The target is a bacterial lipoyl-binding domain-containing protein.

Target sequence: MRVEVKLPDLGEDAPNEATVSFFYVEKGSKIKEGDDLVEMVTDKASFNVPAPATGTISEILAKEEDIIAVGETLAIIETEG

Starting antibody Fv, numbered sequentially along each chain: VH: DVQLQESGPGLVKPSQSLSLTCTVTGYSIADGGFWNWIRQFPGNKLEWMGYIIFNGKTSYNPSLKSRISITRDTSKNQFFLQLNSVTTEDTATYYCAISKQNKGYWGQGTLVTVSA VL: DIVLTQSPTIMSVSPGEKVTLTCSASSSVRRATMYWYQQKPGSSPKVWIYSTSNLESGVPARFSGSGSGTSYSLTISSMEAEDAASYFCLQRGGFSWTFGGGTKLELK

The predicted pose of the binder on its target:
């Protein structure tokens, strides 16, 4: 099952974008729901995007310094039964 | 490929509103990115006007904030510019553009002349 | 608000010469947010260099970008006829994006 990791809404009065600082994982990494996948930065703060599901990273769709809009996909997780 | 096409009136009278449509093929507004309006004045200067994202949130150039509205219709894969209370200083070529990560895709632009 | 200043407005360069275009920011900007666009007459602008120093796909290797803080540049190691165009810097970040005024690069 394919699960998209998206940049979440950053809250009221927050910017609509963040820049990729660093991925903690690569294609093929096994991860658990809640694990930190990628550090993102804005002009004001840094934060991590957690895995929304347990599985294996099948795709990494962004790279360091990419500016990502809220709702864009950063990675794909393949979940297994 | 992503393609963007601007459409709307080429002539607008001072004090009226300028309204443009961007029609997008090859990529869905619902799938993310920054959906921009940018204009280029006579003399070649570029001005970023604002963007809308997939959920309808916008960001506007502070210099236009009181006059600008950007909206979208995801079912038609279109987004729209309204600029109120125009003057001759708003005469420009207007572009719609998507910015996604480091990539940019621009329409061909449409000239809008503001004249009595 | 960030202001980006590009000078001069027009630059004429002979074939084979090194070209350096500059972009000055009114306050410090992150390297990731600084972009360069190329525009030829009759066409819309295209991303040329992104995140200060990364060449967009299809951009010739004679181009490079550098800078930090308030001072950024685009360099062409050896001017070719096809490089004649207008070049704009763009700061992309936060709540508002800003273009520089542009430099028109002409072949002598």
């Amino acid at each position: 099952m394919r699960v998209e990791v998206k940049l979440p809404d950053l809250g009221e009065d927050a910017p609509n974008e963040a820049t990729v600082s660093f991925f903690y994982v690569e294609k093929g990494s096994k991860i658990k729901e809640g694990d930190d996948l990628v550090e993102m930065v804005t002009d004001k703060a840094s934060f991590n995007v957690p895995a929304p599901a347990t599985g294996t990273i099948s795709e990494i769709l962004a790279k360091e310094e990419d500016i990502i809009a809220v709702g864009e996909t950063l990675a794909i997780i393949e979940t297994e039964g | 490929d992503v393609q963007l096409q601007e459409s709307g009136p080429g002539l607008v009278k001072p004090s009226q509103s300028l309204s443009l449509t961007c029609t997008v093929t090859g990529y869905s507004i619902a799938d993310g990115g920054f959906w921009n309006w940018i204009r280029q004045f006579p003399g070649n200067k570029l001005e970023w006007m604002g963007y809308i994202i997939f959920n309808g949130k916008t960001s506007y150039n502070p210099s236009l904030k009181s006059r600008i509205s950007i909206t979208r219709d995801t079912s038609k894969n279109q987004f729209f510019l309204q600029l109120n209370s125009v003057t001759t200083e708003d005469t420009a070529t207007y572009y719609c553009a998507i910015s996604k990560q480091n990539k940019g895709y621009w329409g061909q632009g449409t000239l809008v002349t503001v004249s009595a | 608000d960030i202001v980006l200043t590009q000078s001069p407005t027009i630059m004429s360069v002979s074939p084979g010469e090194k070209v350096t275009l500059t972009c000055s920011a009114s306050s410090s900007v992150r390297r990731a947010t600084m972009y360069w666009y190329q525009q030829k007459p009759g066409s819309s602008p295209k991303v040329w260099i992104y995140s200060t120093s990364n060449l967009e796909s299809g951009v010739p290797a004679r181009f490079s970008g550098s800078g930090s803080g308030t001072s950024y540049s685009l360099t062409i190691s050896s001017m070719e006829a096809e490089d004649a165009a207008s070049y704009f810097c763009l700061q992309r970040g936060g709540f508002s994006w800003t273009f520089g005024g542009g430099t028109k690069l002409e072949l002598k």

All structures here are computed, so every effect on binding is a prediction, not a measurement.

Problem, trial 1. Light-chain Arg92 rests against target Ile67, and light-chain Phe95 against target Ala14 and Pro15. Would an Arg92Leu, Phe95Leu variant be predicted to lose grip?

Solution. Yes, severely, so the starting design remains the parent, the best so far on which each trial builds. The variant has no reliable placement on the target, and neither mutation can be singled out.

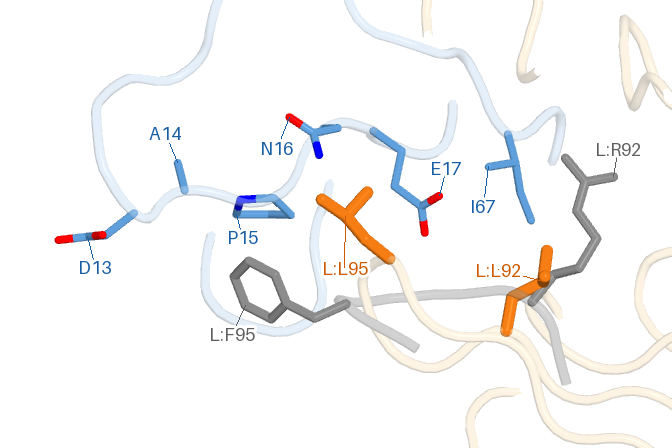
Light-chain Arg92Leu and Phe95Leu overlaid on the parent's pose near target Ala14, Pro15 and Ile67, with old side chains gray, new ones orange and target residues blue. The close-ups each come from a single predicted structure, whose polar contacts are dashed; only those that persist from model to model count as bonds in the text.

Problem, trial 2. Heavy-chain Gln101 in CDR-H3 hydrogen-bonds to target Asp66 and the Leu61 backbone, and lies against Asp66 and Ile68. With Gln101Arg, is modeled binding tightened or loosened?

Solution. Tightened, and this becomes the parent. Arginine keeps the packing and the Leu61 bond, adding a hydrogen bond to target Thr73 and a salt bridge to Glu72. Its length and positive charge probably suit this acidic patch.

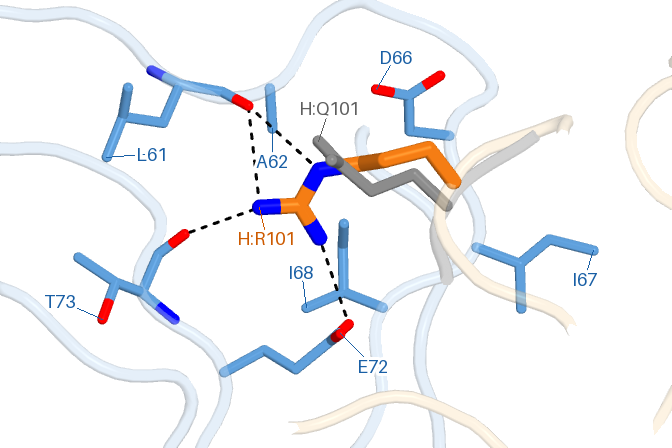
Heavy-chain Gln101Arg with target Leu61, Asp66, Ile68, Glu72 and Thr73.

Problem, trial 3. Heavy-chain Asn102 hydrogen-bonds to target Asp66. Is predicted binding up, down or flat after Asn102Glu?

Solution. Far down, with no dependable bound structure, and the parent stays. Glutamate cannot donate a side-chain hydrogen bond, and target Asp66 and Glu65 probably repel it.

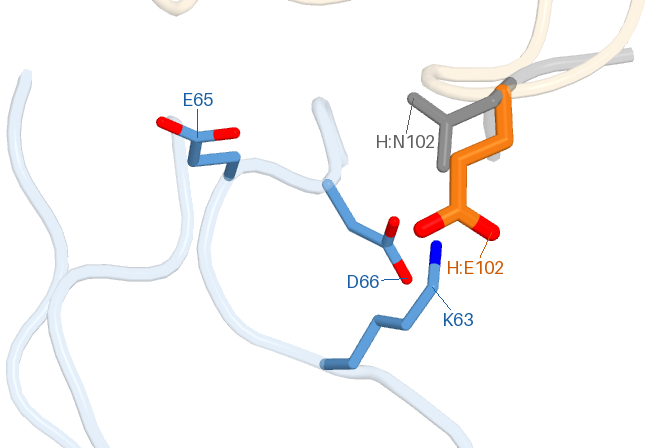
Heavy-chain Asn102Glu overlaid on the parent's pose near target Lys63, Glu65 and Asp66.

Problem, trial 4. The backbone of heavy-chain Gly33 in CDR-H1 hydrogen-bonds to target Glu72. Would Gly33Phe be expected to weaken the hold?

Solution. Yes, so it is dropped. Phenylalanine leans on Glu72 without that bond, while light-chain Arg92 gains a salt bridge to target Glu17. A bulky, nonpolar ring may be a poor neighbor for the carboxylate.

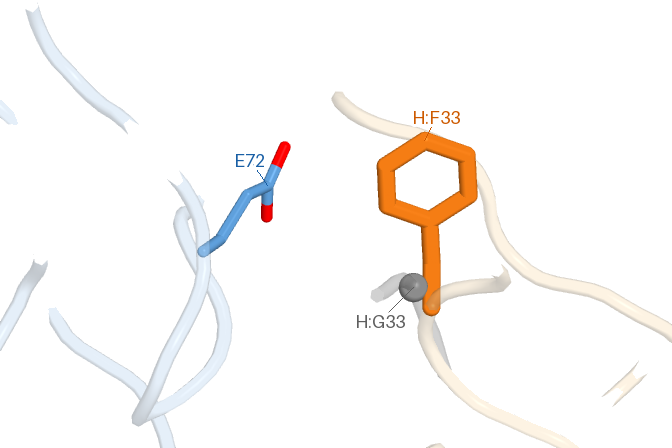
Heavy-chain Gly33Phe beside target Glu72.

Problem, trial 5. In heavy-chain CDR-H2, Ile53 contacts target Asn16, Asn55 grazes target Asp9 and Val70, and Ser59 grazes Asn16. Light-chain Gly94 bonds through its backbone to target Asp43. Do Ile53Thr, Asn55Asp, Ser59Thr and Gly94Gln tighten or loosen computed binding?

Solution. They tighten it, and all four carry forward. On the heavy chain, Thr53 meets target Ala69, Asp55 skims Val70 and Thr59 hydrogen-bonds to Asn16. Light-chain Gln94 nestles among target Pro15, Glu17, Thr42 and Asp43, bonding to the Asp43 backbone. Filling that space with a polar side chain plausibly helps, though the credit belongs to the group.

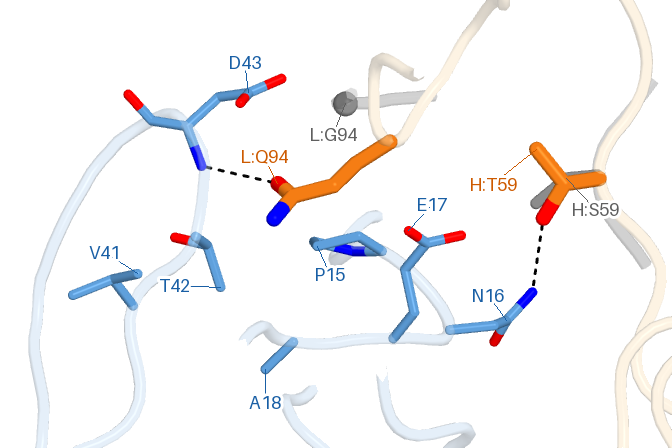
Light-chain Gly94Gln and heavy-chain Ser59Thr with target Pro15, Asn16, Glu17, Thr42 and Asp43.

Problem, trial 6. Heavy-chain Phe34 covers target Glu17, Ile67, Ile68 and Ala69. On the light chain, Arg30 engages target Thr19, Val41 and Asp43, Asn54 brushes target Glu65, and Phe95 meets target Ala14 and Pro15. Up, down or flat: predicted binding after Phe34Ile, Arg30Phe, Asn54Thr and Phe95Leu?

Solution. Sharply down, and none is kept. Light-chain Phe30 spreads over target Val41 through Ala45, and Thr54 hydrogen-bonds to target Glu65. However, position 30 loses its polar bonds, light-chain Leu95 makes no lasting contact, and heavy-chain Ile34 misses both target isoleucines. These losses probably outweigh the gains.

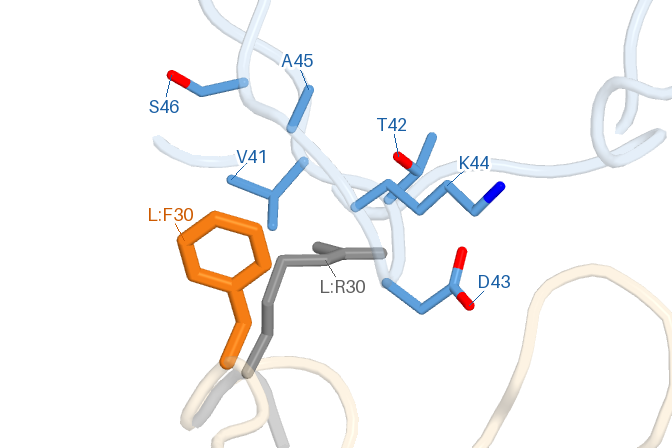
Light-chain Arg30Phe near target Val41 through Ser46, with the parent overlaid on the variant's pose.

Problem, trial 7. Light-chain Arg30 in CDR-L1 hydrogen-bonds to target Thr19, lies against Val41 and forms a salt bridge with Asp43. Would Arg30Leu alone be predicted to lose grip?

Solution. Yes, and the parent stands. Leucine only grazes Val41, and heavy-chain Lys100 also loses its salt bridge to target Glu72. Position 30 seems to need arginine's charged, hydrogen-bonding tip.

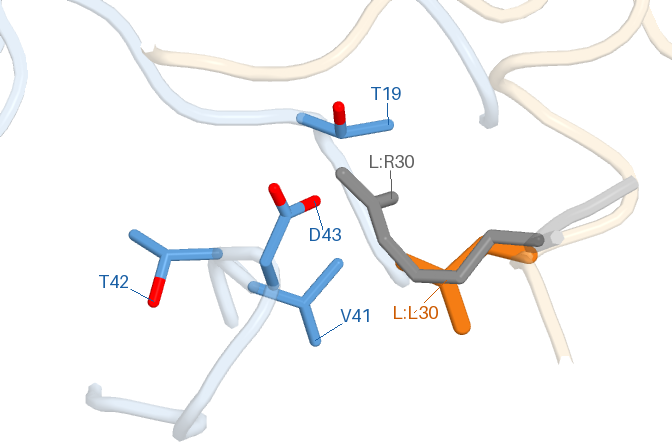
Light-chain Arg30Leu with target Thr19, Val41 and Asp43.

Problem, trial 8. Heavy-chain Lys57 lies against target Asn16 and Val70. With Lys57Arg, is modeled binding tightened or loosened?

Solution. Seemingly neither, so lysine stays. Arginine preserves both contacts and adds a salt bridge to target Asp9, which may gain little over letting both charges interact with water.

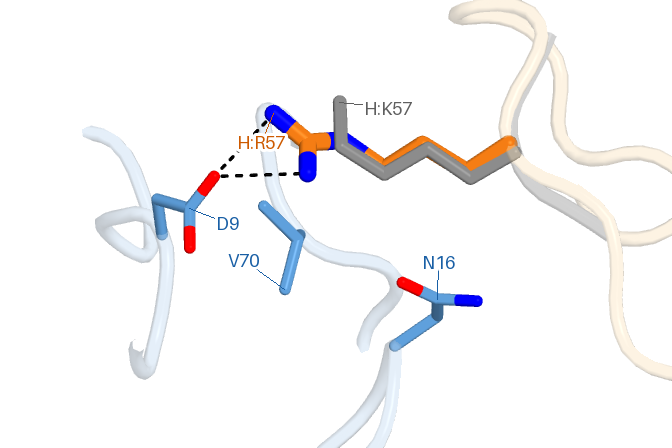
Heavy-chain Lys57Arg with target Asp9, Asn16 and Val70.

Problem, trial 9. Heavy-chain Asp55 skims target Val70, and light-chain Arg92 presses on target Ile67. Is computed binding up, down or flat after Asp55Val and Arg92Asn?

Solution. Down by a wide margin, and both are discarded. Heavy-chain Val55 stays marginal, while light-chain Asn92 hardly reaches target Glu17 and Ile67. Losing arginine's length and charge is a plausible cause, consistent with trial 1, but neither trial isolates it.

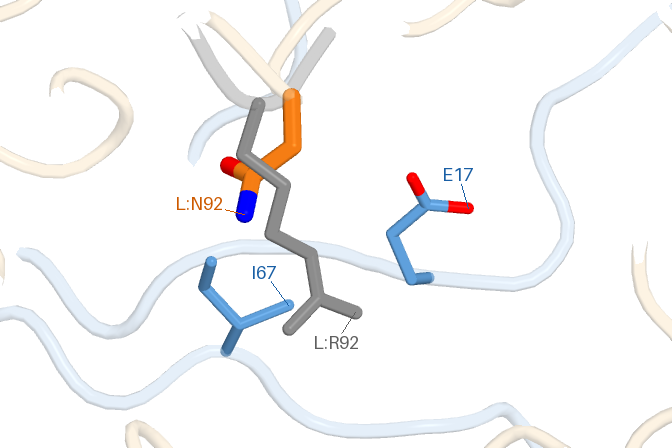
Light-chain Arg92Asn with target Glu17 and Ile67.

Problem, trial 10. On the heavy chain, Tyr51 hydrogen-bonds to target Glu17, Lys57 contacts target Asn16 and Val70, and Lys100 pairs with target Glu72. Light-chain Tyr35 brushes target Ile67. Would Tyr51Trp, Lys57Asn, Lys100Tyr and Tyr35Asp be expected to loosen the grip?

Solution. Yes, greatly, leaving the parent unchanged. No trustworthy complex emerges. Removing two positive charges and adding a negative one probably suits this acidic surface badly, and tryptophan may not fit.

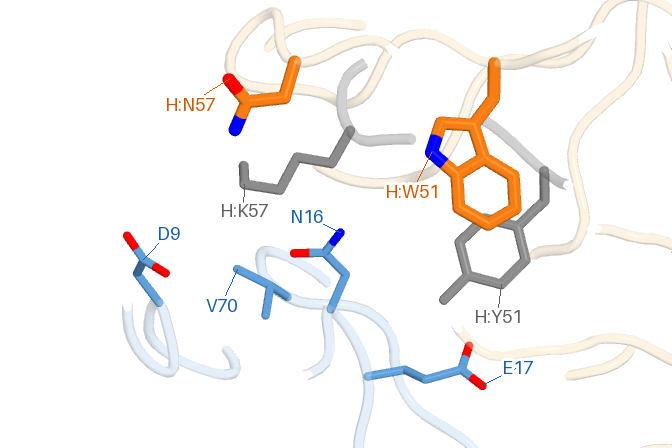
Heavy-chain Lys57Asn and Tyr51Trp with target Asp9, Asn16, Glu17 and Val70.

Problem, trial 11. Heavy-chain Phe54 covers target Ala69, Gly71 and Glu72. Light-chain Gln94 sits among target Pro15, Glu17, Thr42 and Asp43. Do Phe54Val and Gln94Tyr tighten or loosen predicted binding?

Solution. They loosen it substantially and are set aside. Heavy-chain Val54 reaches only target Gly71. Light-chain Tyr94 keeps glutamine's neighbors but not its bond to the Asp43 backbone, and light-chain Arg30 loses its bond to target Thr19. Either mutation could be responsible.

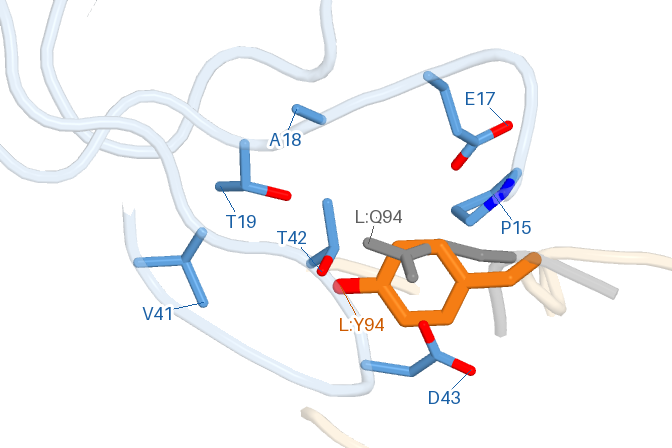
Light-chain Gln94Tyr with target Pro15, Glu17, Thr42 and Asp43.

Problem, trial 12. Light-chain Tyr35 grazes target Ile67, and light-chain Ser51 rests on target Glu65. Up, down or flat: modeled binding after Tyr35Ala and Ser51Ala?

Solution. Up, making this the new parent. Both alanines touch the target less. Heavy-chain Asn102 now settles against target Ile67, perhaps using room that tyrosine vacates, but several other heavy-chain contacts lapse, including the Gly33 bond to target Glu72. The contacts do not clearly explain the gain.

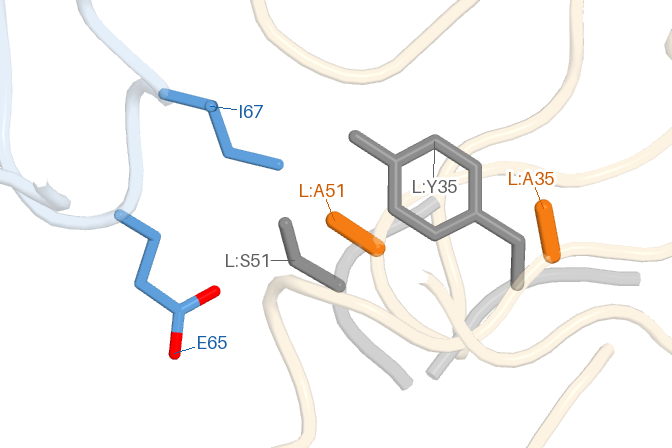
Light-chain Ser51Ala and Tyr35Ala with target Glu65 and Ile67.

Problem, trial 13. On the heavy chain, Phe34 covers target Glu17, Ile67 and Ala69, Tyr51 bonds to Glu17, and Lys57 meets target Asn16 and Val70. Light-chain Ala32 touches target Glu65. Would Phe34Tyr, Tyr51Ser, Lys57His and Ala32Lys be predicted to cost grip?

Solution. Yes, a great deal, so none survives. The binding position becomes uncertain. A hydroxyl at heavy-chain 34 or a long side chain at light-chain 32 could crowd the interface, but the causes cannot be separated.

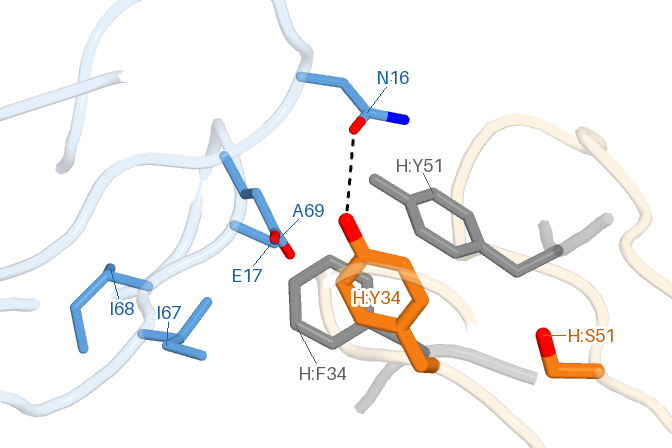
Heavy-chain Phe34Tyr and Tyr51Ser with target Asn16, Glu17, Ile67 and Ala69.

Problem, trial 14. Heavy-chain Phe34 spans target Glu17, Ile67 and Ala69. With Phe34Val alone, is computed binding tightened or loosened?

Solution. Greatly loosened, so phenylalanine stays. Valine reaches only Glu17, and heavy-chain Asn102 also loses touch with target Ile67. A broad ring seems necessary to cover the nonpolar patch, which fits the reduced reach of isoleucine in trial 6.

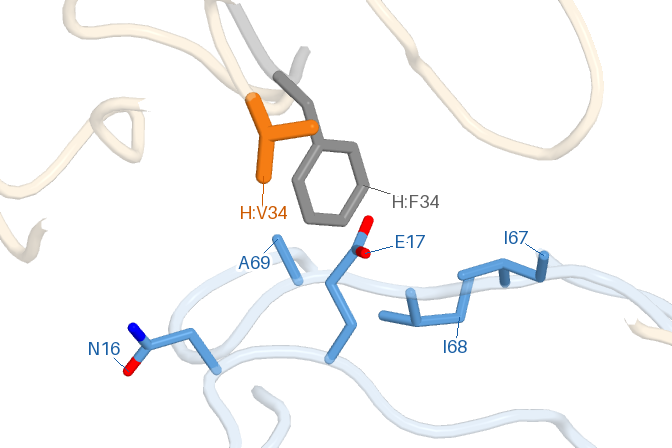
Heavy-chain Phe34Val with target Glu17, Ile67 and Ala69.

Problem, trial 15. Heavy-chain Tyr51 hydrogen-bonds to target Glu17, and the backbone of heavy-chain Thr58 to target Asn16. Is predicted binding up, down or flat after Tyr51Ser and Thr58Leu?

Solution. Down, and the parent holds. Heavy-chain Leu58 retains the backbone bond, whereas Ser51 loses contact with the target. Serine's short reach is the likelier cause, though it is not tested alone.

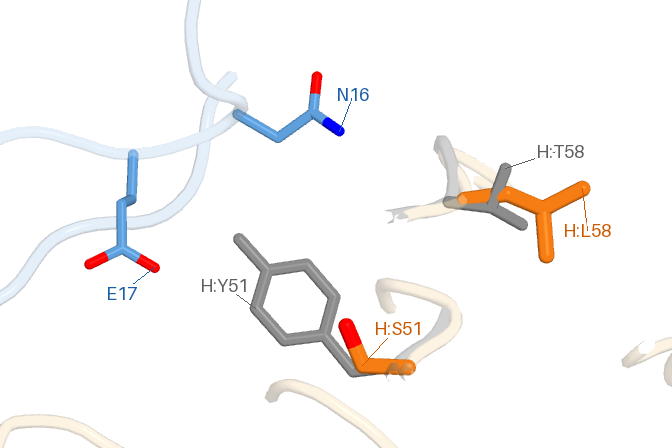
Heavy-chain Thr58Leu and Tyr51Ser with target Asn16 and Glu17.

Problem, trial 16. Heavy-chain Tyr51 offers its hydroxyl to target Glu17. Would a Tyr51Ile variant be expected to lose grip?

Solution. Yes, drastically, with no credible bound arrangement, so tyrosine remains. Isoleucine cannot make that hydrogen bond. Since the serine variant in trial 15 also lacks it yet suffers less, isoleucine's branched, nonpolar shape may do additional harm.

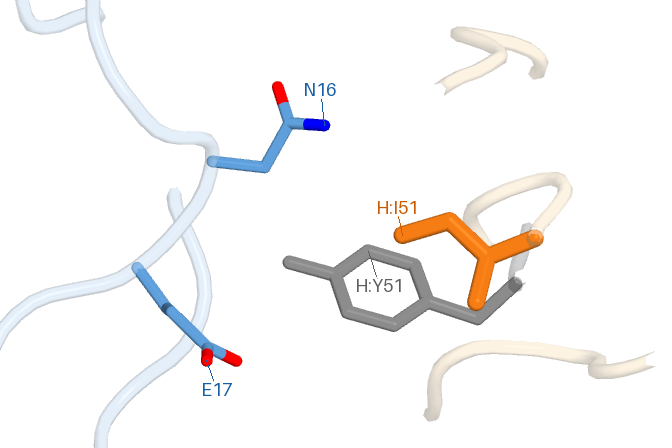
Heavy-chain Tyr51Ile with target Asn16 and Glu17.

Problem, trial 17. On the heavy chain, Ala30 makes no lasting contact, Thr59 bonds to target Asn16, and Arg101 engages target Leu61, Asp66, Ile68 and Glu72. Light-chain Gln94 contacts target Pro15, Glu17, Thr42 and Asp43. Do Ala30Thr, Thr59Ser, Arg101Asn and Gln94Gly tighten or loosen modeled binding?

Solution. They loosen it greatly and are rejected. The antibody shifts on the target. Heavy-chain Thr30 stays out of contact, Ser59 only brushes target Asn16, and Asn101 merely rests on target Asp66, without salt bridges. Light-chain Gly94 keeps just a backbone bond to target Asp43. Undoing much of trials 2 and 5 probably explains the loss.

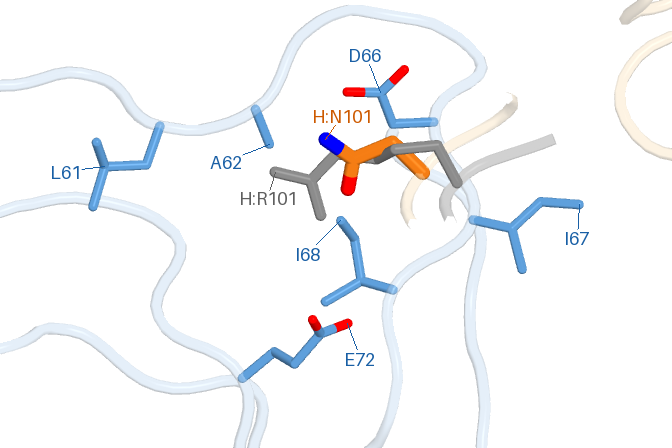
Heavy-chain Arg101Asn with target Leu61, Asp66, Ile68 and Glu72.

Problem, trial 18. Light-chain Arg30 hydrogen-bonds to target Thr19 and pairs with Asp43. Up, down or flat: predicted binding after Arg30Gly?

Solution. Down, and arginine is retained. Glycine makes no persistent contact. As with leucine and phenylalanine here, the polar bonds disappear, suggesting that they matter more than bulk.

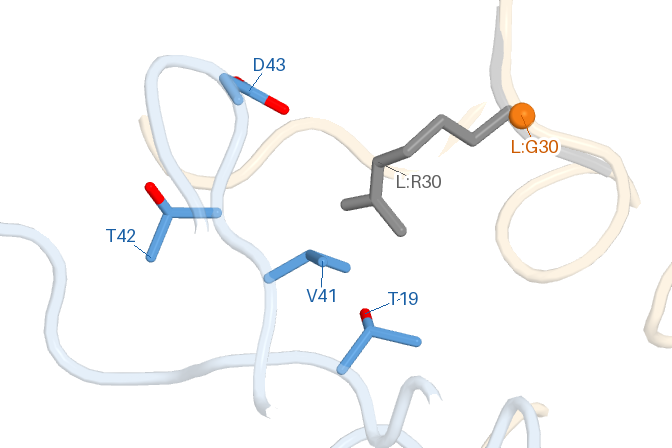
Light-chain Arg30Gly with target Thr19, Val41 and Asp43.

The best design is the one from trial 12, with a confidently modeled interface and far better predicted binding than the start. It carries heavy-chain Ile53Thr, Asn55Asp, Ser59Thr and Gln101Arg, and light-chain Tyr35Ala, Ser51Ala and Gly94Gln.

Final sequence: VH: DVQLQESGPGLVKPSQSLSLTCTVTGYSIADGGFWNWIRQFPGNKLEWMGYITFDGKTTYNPSLKSRISITRDTSKNQFFLQLNSVTTEDTATYYCAISKRNKGYWGQGTLVTVSA VL: DIVLTQSPTIMSVSPGEKVTLTCSASSSVRRATMAWYQQKPGSSPKVWIYATSNLESGVPARFSGSGSGTSYSLTISSMEAEDAASYFCLQRGQFSWTFGGGTKLELK

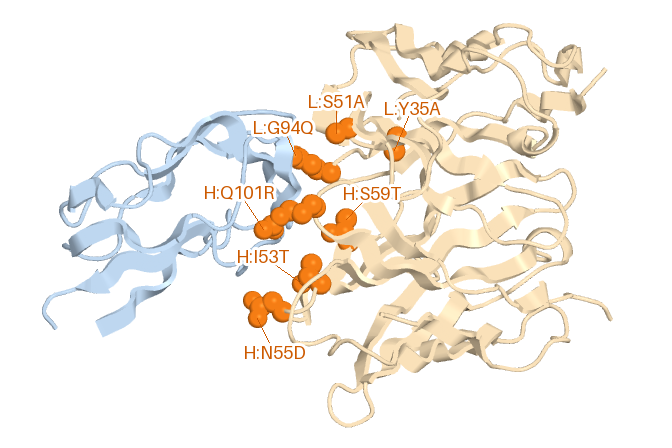
The final complex, with the target pale blue, the binder pale orange and side chains that differ from the start as orange spheres.

Against this acidic surface, the predictions favor well-placed positive charges and aromatic rings. Single mutations support heavy-chain Arg101 between target Asp66 and Glu72, light-chain Arg30 at target Thr19 and Asp43, heavy-chain Phe34 over target Ile67 and Ala69, and heavy-chain Tyr51 bonding to target Glu17. They also favor neutral asparagine at heavy-chain 102 and glycine at 33, and accept lysine or arginine at 57.

Combined mutations give more tentative support to rings at heavy-chain 54 and light-chain 95, threonine at heavy-chain 59 for target Asn16, arginine at light-chain 92 for target Glu17 and Ile67, glutamine at light-chain 94 for target Asp43, and alanines at light-chain 35 and 51. The predictions disfavor negative charge near target Glu65 and Asp66, bulk at heavy-chain 33, shrinking the anchoring rings, and trading the interface arginines for uncharged side chains.